A helical minibinder against a KTSC domain protein

The target was a KTSC domain-containing protein from Rhodanobacteraceae, and the binder was a 79-residue helical minibinder.

Target sequence: MKPYRNRSGKSGVASYEAGKGYIRVRFVNDGLYEYTDATPGRLHVKNMQALAEAGIGLSTYISRFVRDRYARKLD

Starting binder sequence: SVAAKVKRLQKKQAKEMKKLLKELKEKKPDFDEEEERKIKKFGDKKMKLLAKASSEEDIEIVAGAFPAFFEDMRARLAQ

Computed backbone of the complex, before any changes:
């Protein structure tokens, strides 16, 4: 898990782990969720990975476009 | 057409990205060259993925990263 660089000053994501076809996101005050090419979909996963690497917009993107469409909760 | 929409969106997003990067450099003393490089890399990745979009649905999904990204950049500028 990598610390999410919250460059915007907003904090809804604490850390992430990205790999081929998936991203796992640990939320502040919530759990660990996995997103995959199957759910919510490959293009969403690619967007989330790019936002996570940049350290800007990941929490906003999830709340607006992905919502509760995770593949599984890991905790 | 799909290609025409992609090109129009790429221009729009590139213009906004350039504007916000300039403002961050001017207004945020903790904004450094590594952050700028990561933001530019984000933009390049999204422009490449947008160029590969073959449907309006795919364009909307790929381009959706930009509003979220820009909203957070503007929030940082407002601090």
């Amino acid at each position: 898990m990598k610390p999410y660089r919250n460059r915007s000053g907003k904090s809804g994501v604490a850390s992430y782990e990205a790999g081929k076809g998936y991203i796992r996101v640990r939320f502040v005050n919530d759990g660990l969720y996995e997103y995959t090419d199957a759910t919510p979909g490959r293009l969403h996963v690619k967007n989330m990975q790019a936002l996570a690497e940049a350290g800007i917009g990941l929490s906003t993107y999830i709340s607006r476009f992905v919502r509760d469409r995770y593949a599984r909760k890991l905790d | 057409s799909v290609a025409a929409k992609v090109k129009r969106l790429q221009k729009k997003q590139a213009k906004e990205m350039k504007k916000l990067l300039k403002e961050l450099k001017e207004k945020k003393p903790d904004f450094d060259e590594e952050e700028e490089r990561k933001i530019k890399k984000f933009g390049d990745k999204k422009m490449k993925l947008l160029a590969k979009a073959s449907s309006e649905e795919d364009i909307e999904i790929v381009a959706g990263a930009f509003p979220a990204f820009f909203e957070d950049m503007r929030a940082r500028l407002a601090q």

The site on the target centered on a hydrophobic patch formed by A50, L51, A54 and I56. Nearby helical surfaces presented L43, H44 and N47, and also T60, Y61 and R64, while a basic loop carried R5, R7, S8 and K10. The binder met this site with its second and third helices.

All structures and binding outcomes described here were predicted, and none was measured. Each variant carried one replacement and was compared with its parent, the best design up to that point.

1. I61Q ranked far below the starting design. In the parent, I61 on binder helix 3 lay against target L43 and H44, and its backbone hydrogen-bonded to target N47. With glutamine, no reliable binding mode emerged. The backbone bond should still have been available, so the likelier cost was putting a polar amide where hydrocarbon had packed.

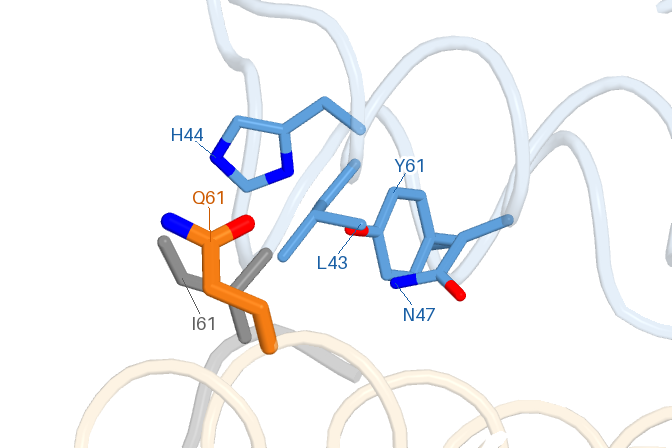
I61Q near target L43, H44, N47 and Y61, with the old side chain in gray, the new one in orange and target residues in blue. These views use one predicted model apiece and draw its polar contacts as dashes; the discussion ignores those that don't recur across predictions.

2. I61N was strongly disfavored by the calculation. The complex again could not be placed with confidence. Since both the longer and the shorter amide failed, the surface at target L43 and H44 probably needed a nonpolar partner.

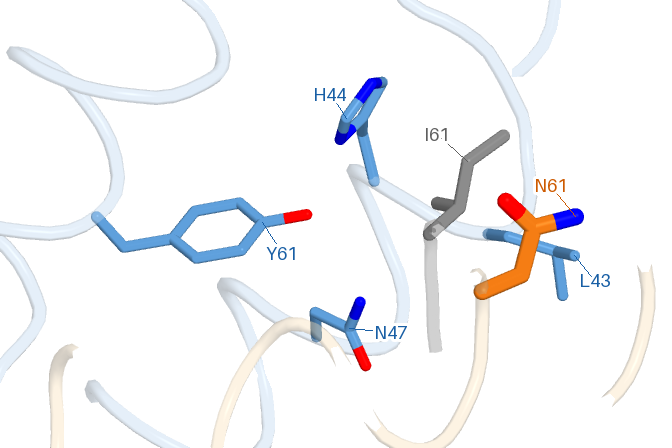
I61N with target L43, H44, N47 and Y61.

3. F69D was expected to reduce affinity sharply. F69 on binder helix 3 had covered target L51 and I56, and aspartate left no convincing complex. Burying a carboxylate against two aliphatic side chains would strip it of water without offering a compensating charge, a plausible reason for the loss.

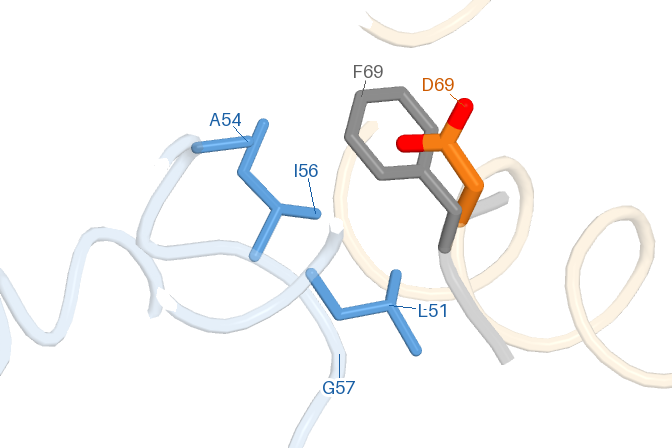
F69D beside target L51, A54, I56 and G57.

4. F42W ranked much lower. The parent's F42, on helix 2, rested on target A50, L51 and A54, whereas the variant had no dependable docking geometry. Tryptophan preserved aromatic character, so its larger ring system may simply have fitted this patch poorly.

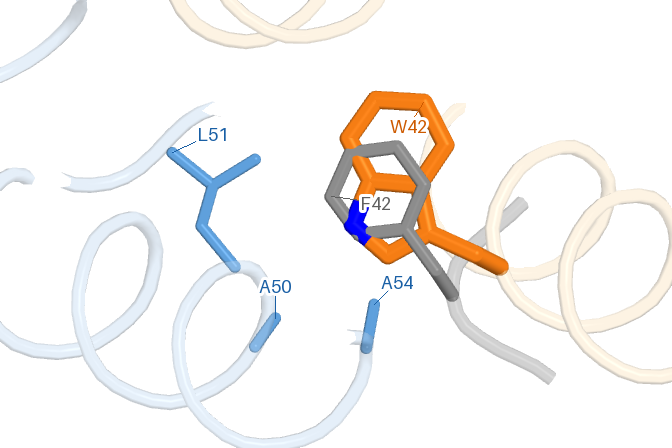
F42W with target A50, L51 and A54.

5. The calculation heavily disfavored A68W. The methyl group of binder A68 had sat against target T60 and Y61, and with an indole there the binder's placement became uncertain. Helix 3 presumably approached the target too closely to accommodate such bulk.

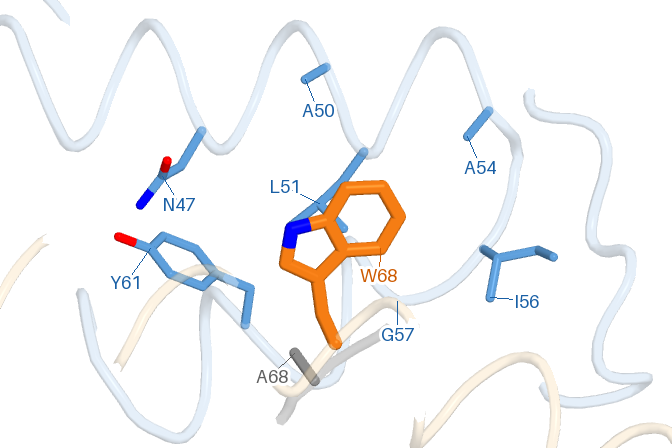
A68W laid onto the parent's pose, with target N47, A50, L51, A54, I56, G57 and Y61.

6. A65L ranked far lower. Binder A65, about a turn before A68, had touched target N47, and leucine gave no trustworthy pose. This suggested another close approach where added hydrophobic surface could not make up for crowding. The starting design remained the parent.

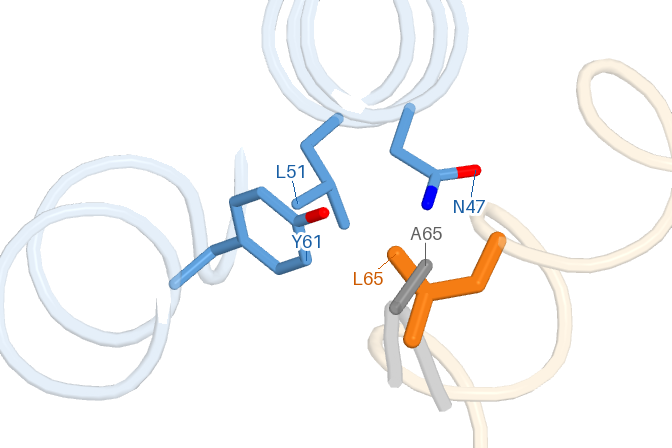
A65L near target N47, L51 and Y61.

7. E35D was expected to enhance affinity and became the new parent. E35 on binder helix 2 had lain against target R7 and formed a salt bridge with it. The shorter aspartate paired with both R5 and R7, although binder F42 lost contact with target A54, and binder L49 with target L43. A better-placed charge beside the basic loop may have outweighed those losses, but the R5 bridge did not persist in later designs.

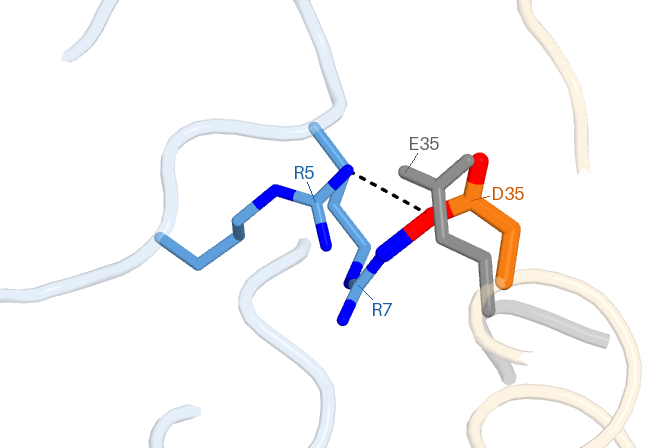
E35D with target R5 and R7.

8. E71R ranked about level with the parent and was not kept. Binder E71 on helix 3 had formed a salt bridge with target R64, and arginine put two positive charges close together instead. That even a reversal was tolerated suggested this pair contributed little, perhaps because water screened it.

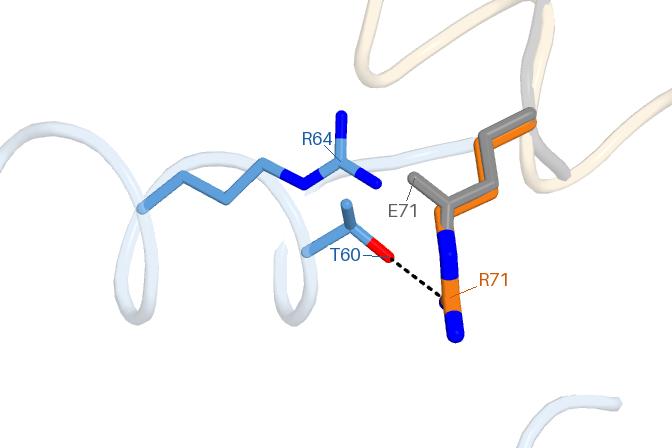
E71R beside target T60 and R64.

9. For D72Y, the prediction was a large loss of affinity. Binder D72 had nestled against target S8 and G57, hydrogen-bonding to the G57 backbone and to T60. Tyrosine yielded no confidently modelled complex, probably because its ring could neither fit the same space nor reproduce the carboxylate's bonds.

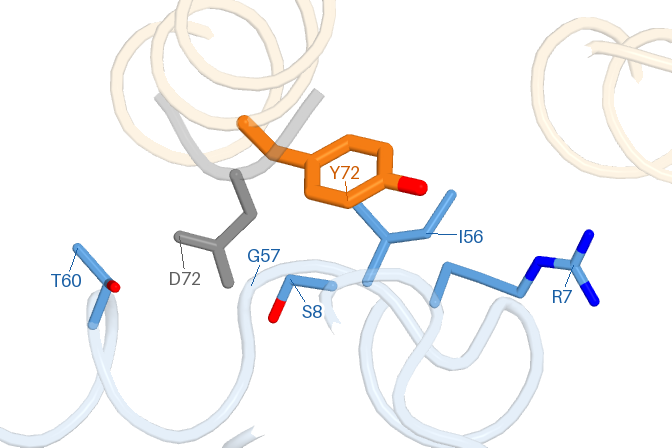
D72Y among target R7, S8, I56, G57 and T60.

10. Q79R left the ranking essentially unchanged, and the parent was retained. The binder's terminal residue hydrogen-bonded to the backbone of target S8 in both forms. Arginine also touched target G9, but that extra contact at the chain end brought no evident benefit.

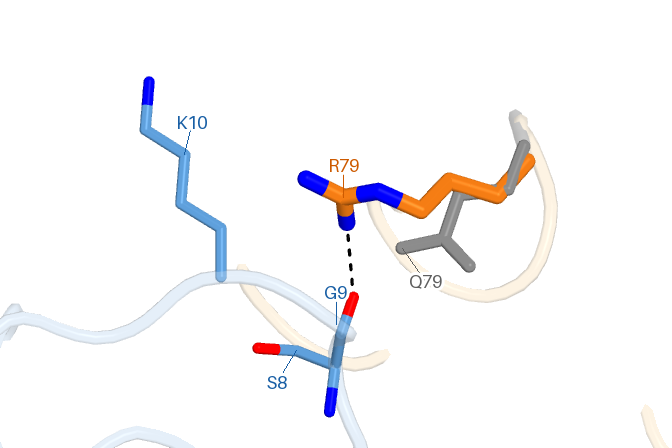
Q79R with target S8, G9 and K10.

11. F69L was favored by the calculation and was carried forward alongside E35D. Leucine contacted target L51 and I56 just as phenylalanine had, while binder E71 gained packing against target T60 and binder D72 against target I56. The smaller side chain may have let helix 3 settle more snugly while preserving the hydrophobic character that aspartate had lacked.

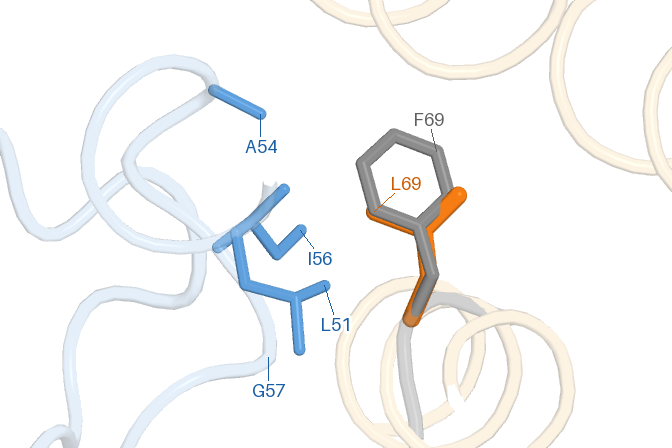
F69L beside target L51, A54, I56 and G57.

12. V6A made no appreciable difference to predicted affinity and was set aside. Position 6 lay on binder helix 1, where neither valine nor alanine made a persistent contact with the target.

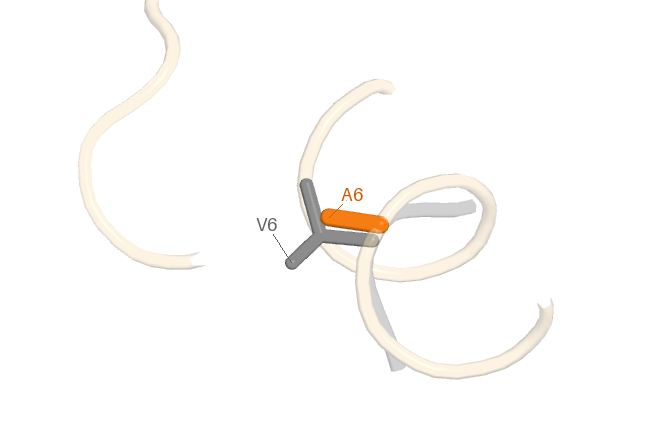
V6A, with no target residue close enough to be drawn.

13. V62P ranked lower than the parent. Binder V62 had packed against target L43, whereas proline only grazed L43 and N47. Binder D58 also lost its contact with L43, though binder K46 gained packing against N47. Proline lacks a backbone amide hydrogen and may have distorted this early part of helix 3.

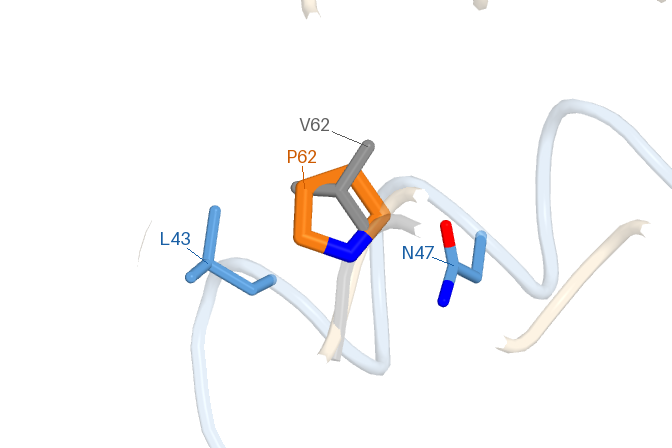
V62P near target L43 and N47.

14. K38A ranked higher and joined E35D/F69L in the parent. K38 on binder helix 2 had lain against target R7, bringing like charges together. Alanine only brushed target R7 and A54. The gain therefore seemed to come from relieving repulsion next to the D35 salt bridge, even at the price of some contact.

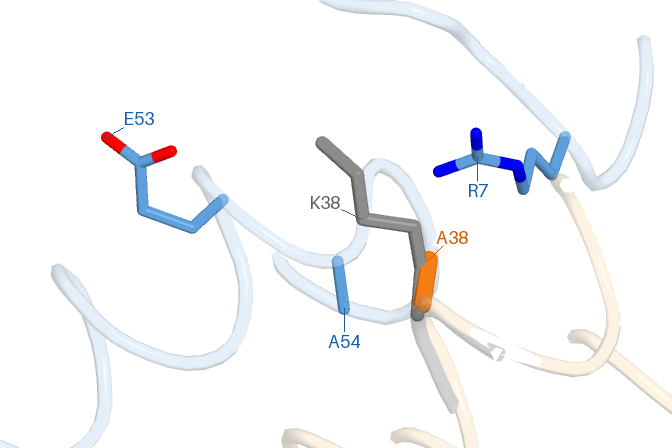
K38A with target R7, E53 and A54.

15. The calculation was indifferent to R76K, so arginine stayed. R76 on binder helix 3 had hydrogen-bonded to the backbone of target R7 and leaned on S8. Lysine kept only the S8 contact, which implied that the hydrogen bond was dispensable.

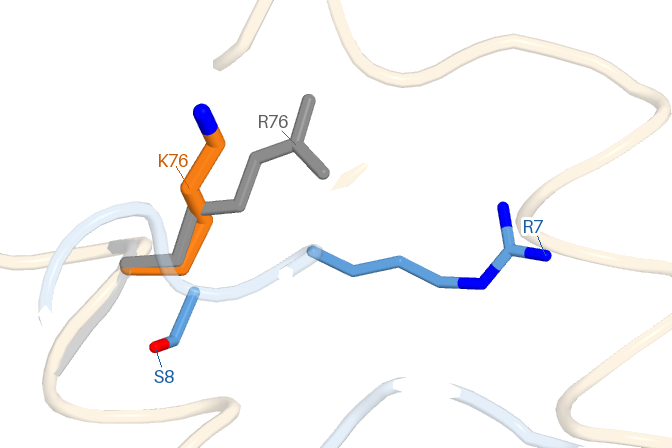
R76K beside target R7 and S8.

16. D35Y was expected to reduce affinity greatly. Tyrosine still touched target R7 and reached I56, but the salt bridge was gone. Binder A38 gained packing against target R7 and A54, while binder F42, R76 and Q79 lost packing against target A54, S8 and K10, respectively. Taken with E35D, this argued for a compact negative charge at position 35, for which added bulk was no substitute.

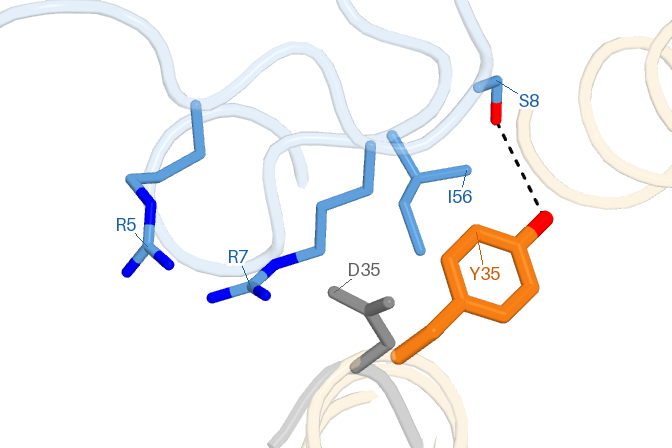
D35Y among target R5, R7, S8 and I56.

17. Q13N ranked about the same as the parent and was not adopted. Neither amide engaged the target steadily from this position, consistent with binder helix 1 lying outside the interface.

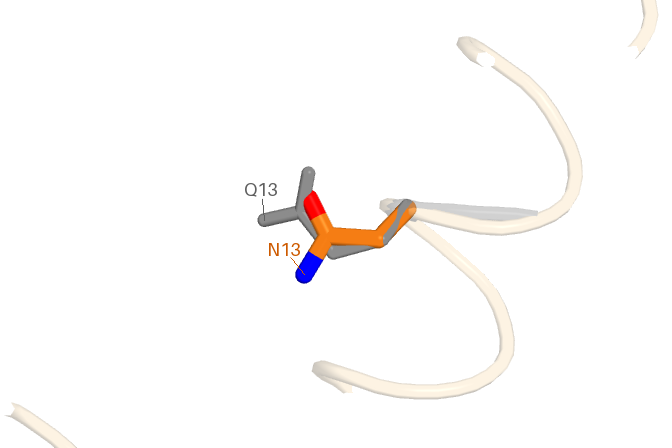
Q13N, with no target residue within drawing range.

18. E71A was neither favored nor disfavored, and the parent stood. Binder E71 had contacted target T60 and paired with R64, while alanine scarcely reached either. As with E71R, losing the salt bridge carried no clear predicted cost.

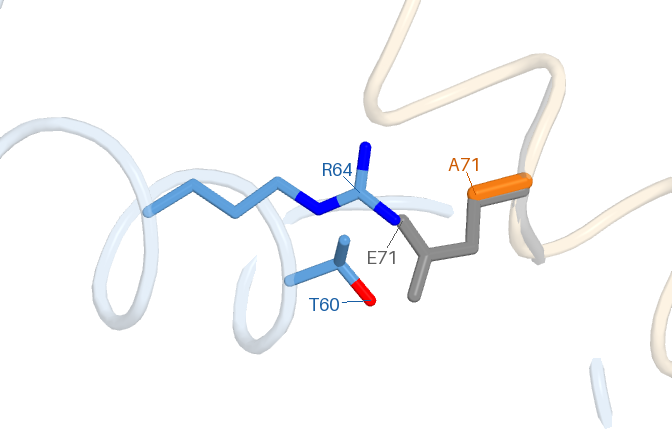
E71A with target T60 and R64.

The best design overall was E35D/K38A/F69L, which ranked far above the start and had a confidently predicted interface.

Final binder sequence: SVAAKVKRLQKKQAKEMKKLLKELKEKKPDFDEEDERAIKKFGDKKMKLLAKASSEEDIEIVAGAFPALFEDMRARLAQ

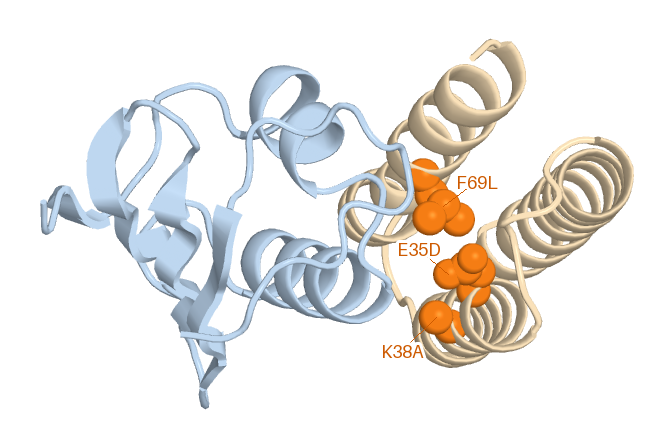
The final complex, with the target in pale blue, the binder in pale orange and the E35D/K38A/F69L side chains as orange spheres.

Against this target, the predictions favored a closely fitted hydrophobic center: binder F42 on target A50, L51 and A54, leucine at binder position 69 on target L51 and I56, and binder I61 and V62 on target L43. Small side chains suited binder positions 65 and 68. Around that center, they favored aspartate at binder position 72 for hydrogen bonds to target G57 and T60, aspartate at 35 to pair with target R7, and alanine over lysine at 38. Binder positions 71, 76 and 79 tolerated the replacements tried, as did 6 and 13. The changes to avoid, by these calculations, were polar side chains at 61 or 69, extra bulk at 42, 65 or 68, proline at 62, and tyrosine in place of the aspartates at 35 and 72.